# Tuning a minibinder against a RimJ/RimL acetyltransferase

The target is a protein N-acetyltransferase of the RimJ/RimL family, from the FCB group of bacteria. The site spans a set of strands, where leucines lie among charged side chains, and a region of helices and loops rich in aromatic residues and arginines.

Target sequence: MIVKIRPLQEQDAYTSVKWRNDPEVFKYTGNTYKNEILLETELAWINRVIKNENEYRCAILADGVYVGNIYLTDITNESAEYHIFIGNKDYWGKGVAKQASLQILQYAFQKLKLKLVHLRVNRKNDSAIHLYKKIGFVEDSIDGDWILMLKKQVAQ

Starting binder, 68 residues long: MLSDDERRELLERIREKYRRREAAIRRVAASGEYGYSVEQLHAMSQIKDFSTPEAERAKAALLDIQAR

Backbone model:
């Protein structure tokens, strides 16, 4: 399976809106939405976020199929916050998230010259923690139910 | 290249950023103004790609409190 990332595009909303309206995708993000998300809402969101200069938001393609989003947010000269979301459930547990993550981390450390990438994850979300450890994030600290995980630049 | 001291200072800035986010979440939830639970605010802050007006209001509230 060939996994690539590319910047988000306006037309991606036609696919991603379906993921937002799938209650199984939302079961690990808390009790957020009971109402249908309209295409117009998703289009407005994509057009807004792709203009944000302190973020790098990408679509994840698996064999050319758009399956999820991955991004860096709160980008400074030294660090960024990492996020990933696989909306197409057929691509869960197939190494897609790992391959996409390695590509965005390469961009973070080599192109953006960042020293540190970080994330927060709920300690009950075992599958996400397992993934993040596989990509080389390490636990730094815990505050209540939330684990701060870090990946440092490696000089090699 | 960062020295060991510079790296430690960067790590402390990251930890402080998350402590401030936690405090903002608790303040927004306690205010009752937006009707979100702590759990909902954590989910919204972690994903940062919820596209509804409710998620945008929650994001705006967190950013406003964090900027103070």

Every structure and outcome here comes from computation, and no affinity has been measured. Each round mutates the binder, working from the best design so far.

## Around target E81, R120 and W146

After R to K at position 21 and H to L at position 42, how well does the binder bind? It is predicted to bind far less well than the starting design. Binder R21, in the first helix, forms a salt bridge with target E81, while H42, in the second, rests against target W146 and hydrogen-bonds to it. The variant cannot be placed reliably on the target, so its contacts offer no explanation, and neither mutation can be singled out.

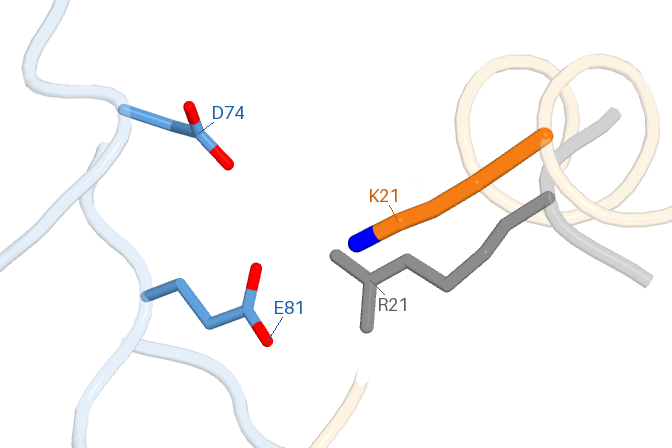
R to K at position 21 is shown near target D74 and E81, with the old side chain gray, the new one orange and target residues blue. Here and below, any dashes link polar atoms that lie close in one sampled model; the discussion ignores those that don't recur across predictions.

Would a variant with E to R at position 22 and H to F at position 42 bind less well than the best design so far? Yes, it is expected to. In the first helix, position 22 trades a salt bridge with target R120 for one with D143. Binder F42 lies against target R120 and W146 but cannot make histidine's hydrogen bond. Either change in polar pairing could contribute.

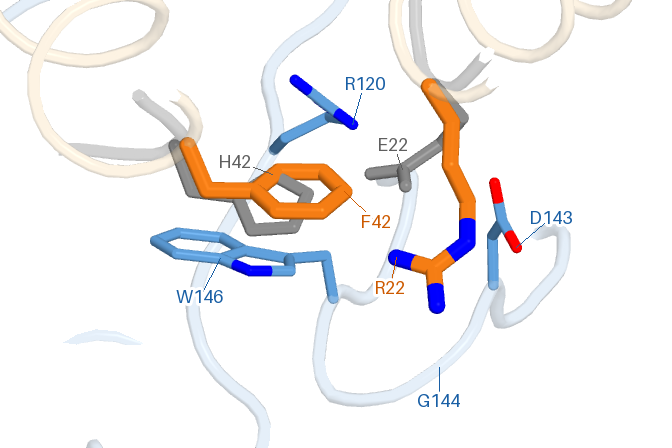
E to R at position 22 and H to F at position 42, with target R120, D143 and W146.

Does H to N at position 42 strengthen or weaken the complex? It greatly strengthens the modelled complex and is carried forward. Binder N42 still touches target W146 but directs its hydrogen bond to R120, and binder D49 and S51 gain hydrogen bonds to target Y33. A compact polar amide may fit here better than a ring, although the benefit could partly come from those shifts elsewhere.

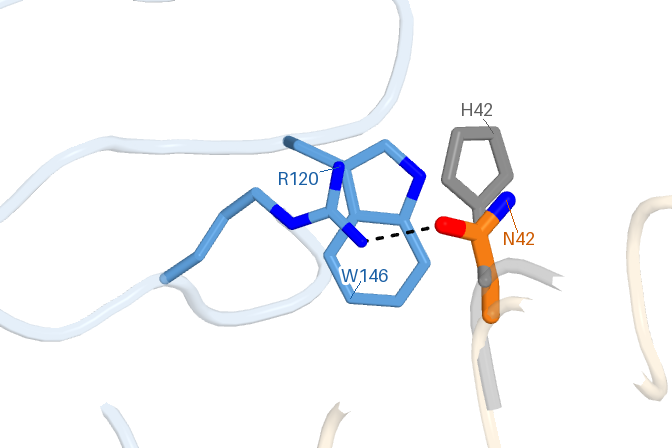
H to N at position 42, with target R120 and W146.

How does E to R at position 22 alone stack up against the best design so far? It falls far behind in predicted binding. The salt bridge again moves from target R120 to D143, and binder S51 loses its backbone hydrogen bond to target Y33. Salt bridges are apparently not interchangeable: glutamate complements target R120, whereas arginine brings another positive charge into its neighborhood.

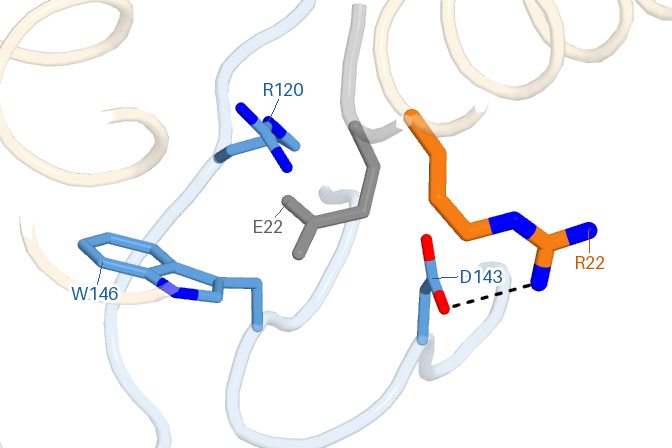
E to R at position 22, with target R120, D143 and W146.

## The loop after the second helix, and the first helix's face

After I to T at position 47 and K to G at position 48, how well does the binder bind? It is predicted to bind better, and both mutations join N42 in the best design so far. Binder T47, ending the second helix, keeps isoleucine's contact with target T29. In the following loop, position 48 gives up a salt bridge with target D74 and contacts with Y71, T73 and H83 for a backbone hydrogen bond to target R57. Binder D49 also gains a salt bridge with that arginine. Glycine's flexibility may let the loop settle differently, but neither mutation is tested alone.

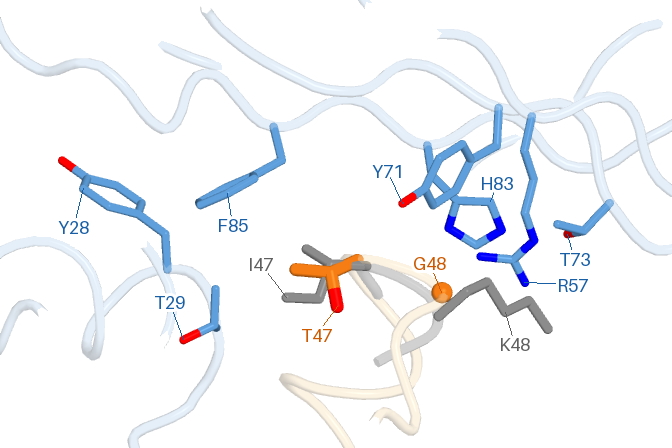
I to T at position 47 and K to G at position 48, with target T29, R57, Y71 and H83.

Would L to N at position 10 with Y to D at position 18 make the binder bind less well? Yes, far less well, according to the prediction. In the first helix, L10 lies against target E78 and L116, whereas N10 only grazes E78. Binder Y18 nestles among target E81, H118, R120 and L148, hydrogen-bonding to H118. D18 retains the L148 contact and pairs with R120, but that salt bridge probably cannot repay the loss of so much packing.

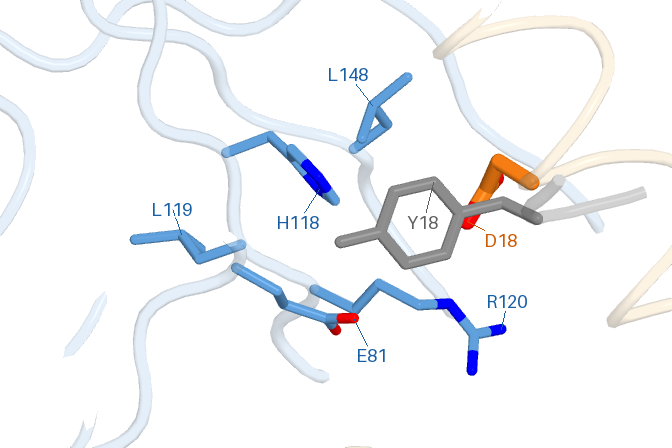
Y to D at position 18, with target E81, H118, R120 and L148.

Do A to L at position 43 and S to A at position 51 strengthen or weaken the complex? They do neither in the model, and are not kept. In the second helix, L43 adds target Y28 to alanine's contacts with T29 and G30. In the loop, A51 stays against target R20 and W45 but loses serine's hydrogen bonds to R20 and Y33. Both effects may be small, or they may cancel.

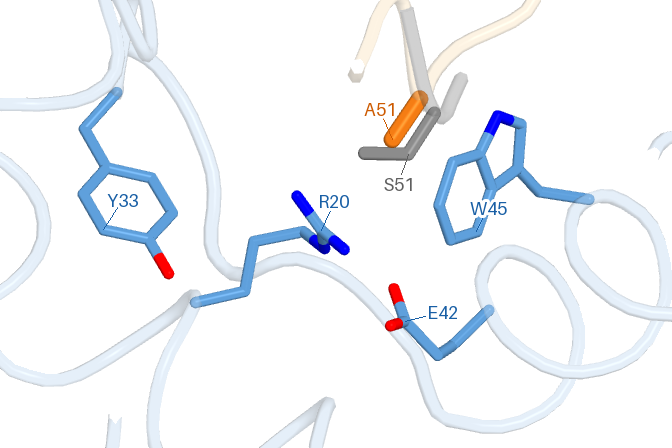
S to A at position 51, with target R20, Y33 and W45.

How does a variant with R to L at position 15 and F to I at position 50 compare with the best design so far? Its computed binding is far behind. Binder R15, in the first helix, pairs with target D140, while leucine merely brushes target L148. In the loop, F50 makes a backbone hydrogen bond to target W45, while isoleucine finds no lasting partner. Binder K17 also loses its salt bridges to target D74 and E81, suggesting a disturbance beyond the mutated sites.

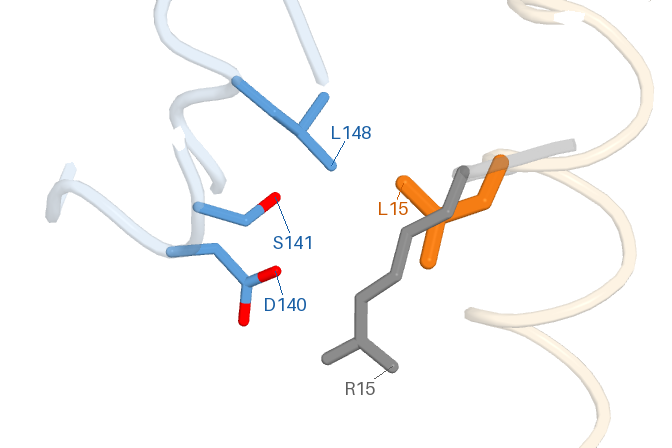
R to L at position 15, with target D140, S141 and L148.

## The binder's N-terminal end and the pocket at target R20

After M to Q at position 1 and D to G at position 49, how well does the binder bind? It is expected to bind less well than before. Position 1 skims target K115 either way. Binder D49, however, forms salt bridges with target R20 and R57, hydrogen-bonds to Y71 and rests against W45. Glycine offers only a backbone hydrogen bond to target Y33. Removing an acid from between two arginines is the likelier cause, though it is not isolated.

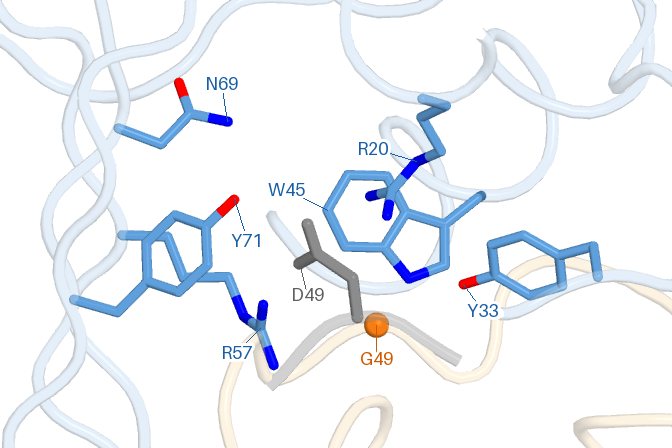
D to G at position 49, with target R20, Y33, W45, R57 and Y71.

Would L to A at position 2 with L to I at position 11 bind less well than the best design so far? No, predicted binding is about the same, and both leucines stay. Binder A2 still reaches target K115. In the first helix, I11 keeps target L150 but loses L116, while binder T47 and S51 pick up contacts elsewhere. This end of the interface seems to tolerate some change in nonpolar shape.

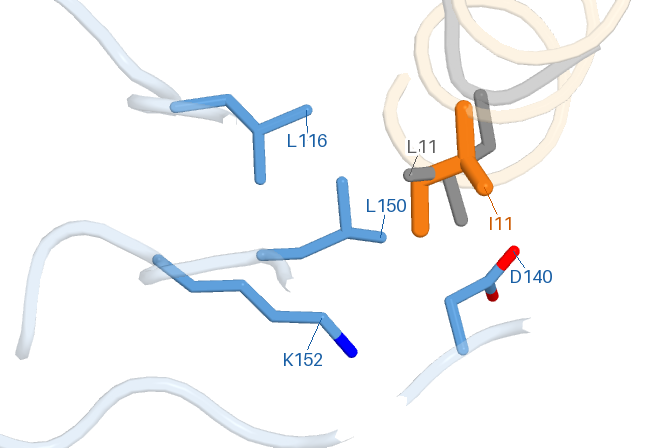
L to I at position 11, with target L116 and L150.

Do Y to W at position 34 and D to E at position 49 strengthen or weaken the complex? They leave its computed strength about the same and are set aside. Binder Y34, in a loop, grazes target K34, and tryptophan holds no steady contact here. Binder E49 loses the salt bridge to target R57 but keeps its links to R20, W45 and Y71 and adds a hydrogen bond to N69. The longer acid seems able to do much of aspartate's job.

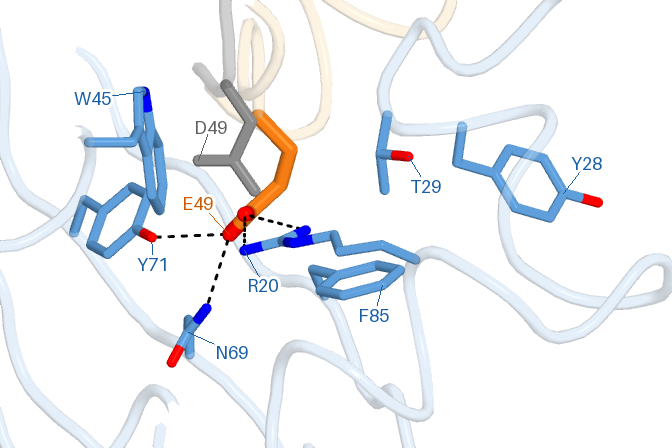
D to E at position 49, with target R20, W45, N69 and Y71.

## The loop before the second helix, and the third helix

Where does a variant with Y to F at position 36 and K to I at position 59 stand against the best design so far? It stands far behind in predicted binding. Binder Y36, in the loop, only brushes target T32, and K59, in the third helix, sits near the like charge of target R57. Neither replacement makes a stable contact, and such marginal changes do not explain the drop. Removing polar groups might alter the binder's own shape, but that is conjecture.

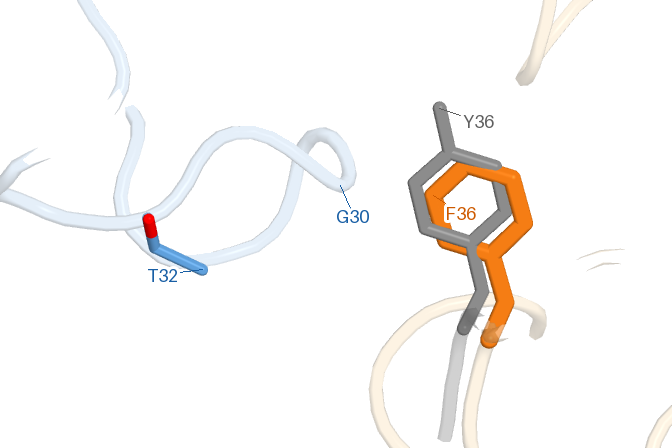
Y to F at position 36, with target G30 and T32.

After Y to W at position 34 alone, how well does the binder bind? About as well as before, the prediction says, so tyrosine stays. A glancing contact with target K34 becomes a backbone hydrogen bond to it. Such a bond needs no particular ring, which fits the apparent tolerance for either aromatic residue.

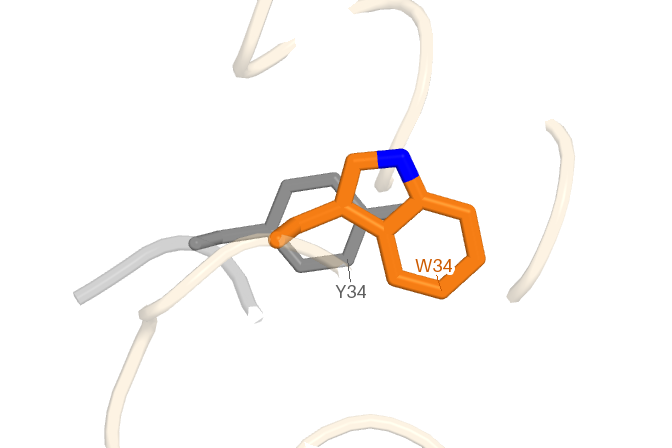
Y to W at position 34, with no target residue near enough to be drawn.

Would E to K at position 56 make the binder bind less well? No, it is expected to bind about as well, and the mutation is not kept. Binder E56, in the third helix, forms a salt bridge with target R48, while lysine lies against that arginine despite their like charges. The original pair apparently contributes little, perhaps because water screens the charges.

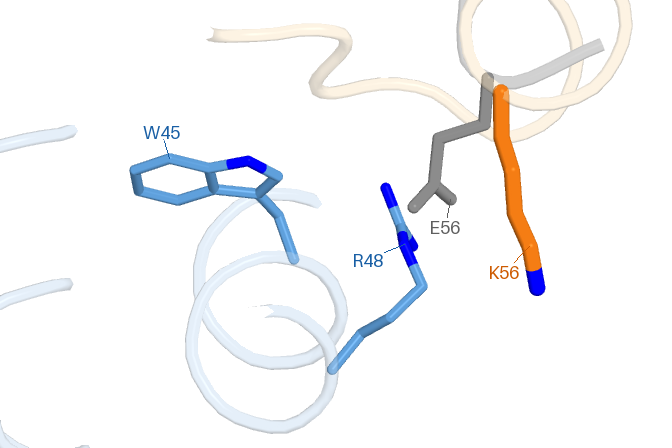
E to K at position 56, with target W45 and R48.

## The first helix on the target's strands

Do K to Q at position 17 and Y to R at position 18 strengthen or weaken the complex? They weaken the modelled complex. Binder K17 pairs with target D74 and E81, whereas neutral glutamine has no steady partner. Binder R18 still touches target R120 and L148, but it loses tyrosine's contacts with E81 and H118 and puts a positive charge beside R120. Both mutations plausibly spoil the match of charges.

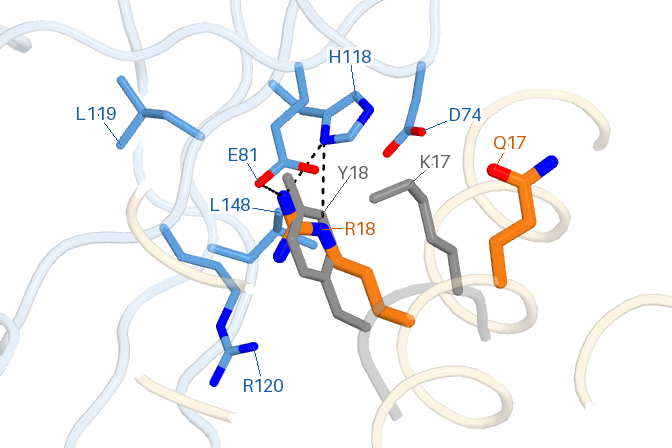
K to Q at position 17 and Y to R at position 18, with target D74, E81, H118 and R120.

How does R to M at position 15 stack up against the best design so far? It is roughly level in predicted binding and is not adopted. The salt bridge with target D140 disappears, and methionine only skims target S141 and L148. That bridge therefore seems dispensable, so the earlier drop with binder L15 and I50 more likely reflects position 50, something particular to leucine, or the combination.

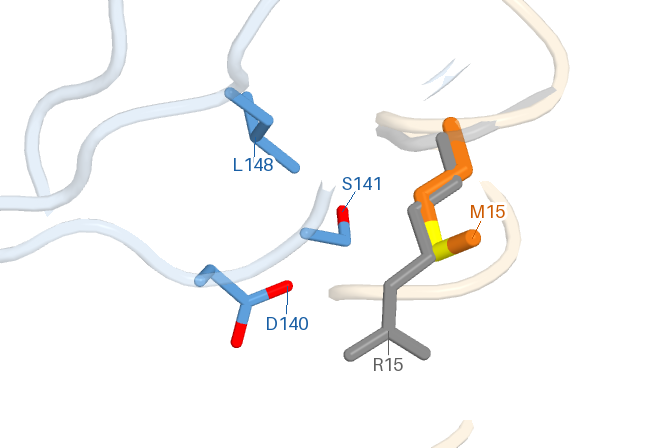
R to M at position 15, with target D140, S141 and L148.

## The whole interface

The best design overall carries H to N at position 42, I to T at position 47 and K to G at position 48. It is predicted to bind far better than the start, and its interface is modelled with confidence.

Final sequence: MLSDDERRELLERIREKYRRREAAIRRVAASGEYGYSVEQLNAMSQTGDFSTPEAERAKAALLDIQAR

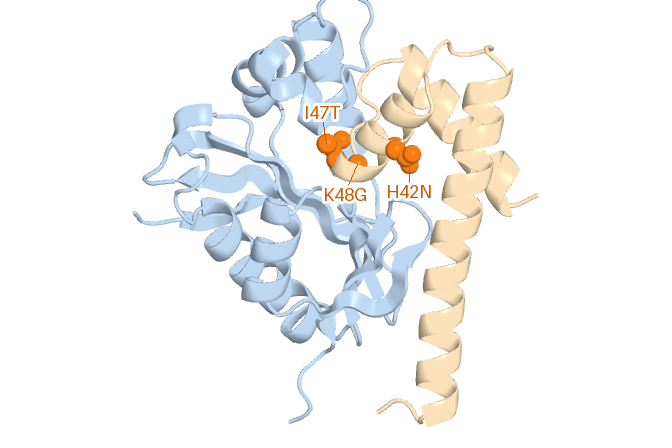
The final complex, with the target pale blue, the binder pale orange and the side chains that differ from the start as orange spheres.

What does this target want from a binder? The predictions most clearly favor asparagine at position 42, beside target W146, and glutamate at 22, facing target R120, since each is tested alone. The hydrogen bond from N42 to target R120 is absent from the final model, so compact fit may matter more than that bond.

On the evidence of paired mutations, the predictions also favor threonine at 47 with glycine at 48, followed by an acid at 49 that reaches target R20 and Y71. Along the first helix, they favor a nonpolar residue at 10 against target L116, a positive charge at 17 for target D74 and E81, and tyrosine at 18 against target H118 and L148. Binder positions 2, 11, 15, 34, 43, 51 and 56 each tolerate at least one alternative.

The predictions argue against reversing the charge at 22, and against variants that remove the acid at 49 or replace the ring at 18 with a charged side chain. They also disfavor the binder combinations K21 with L42, L15 with I50, and F36 with I59, although the responsible member of each pair remains unknown.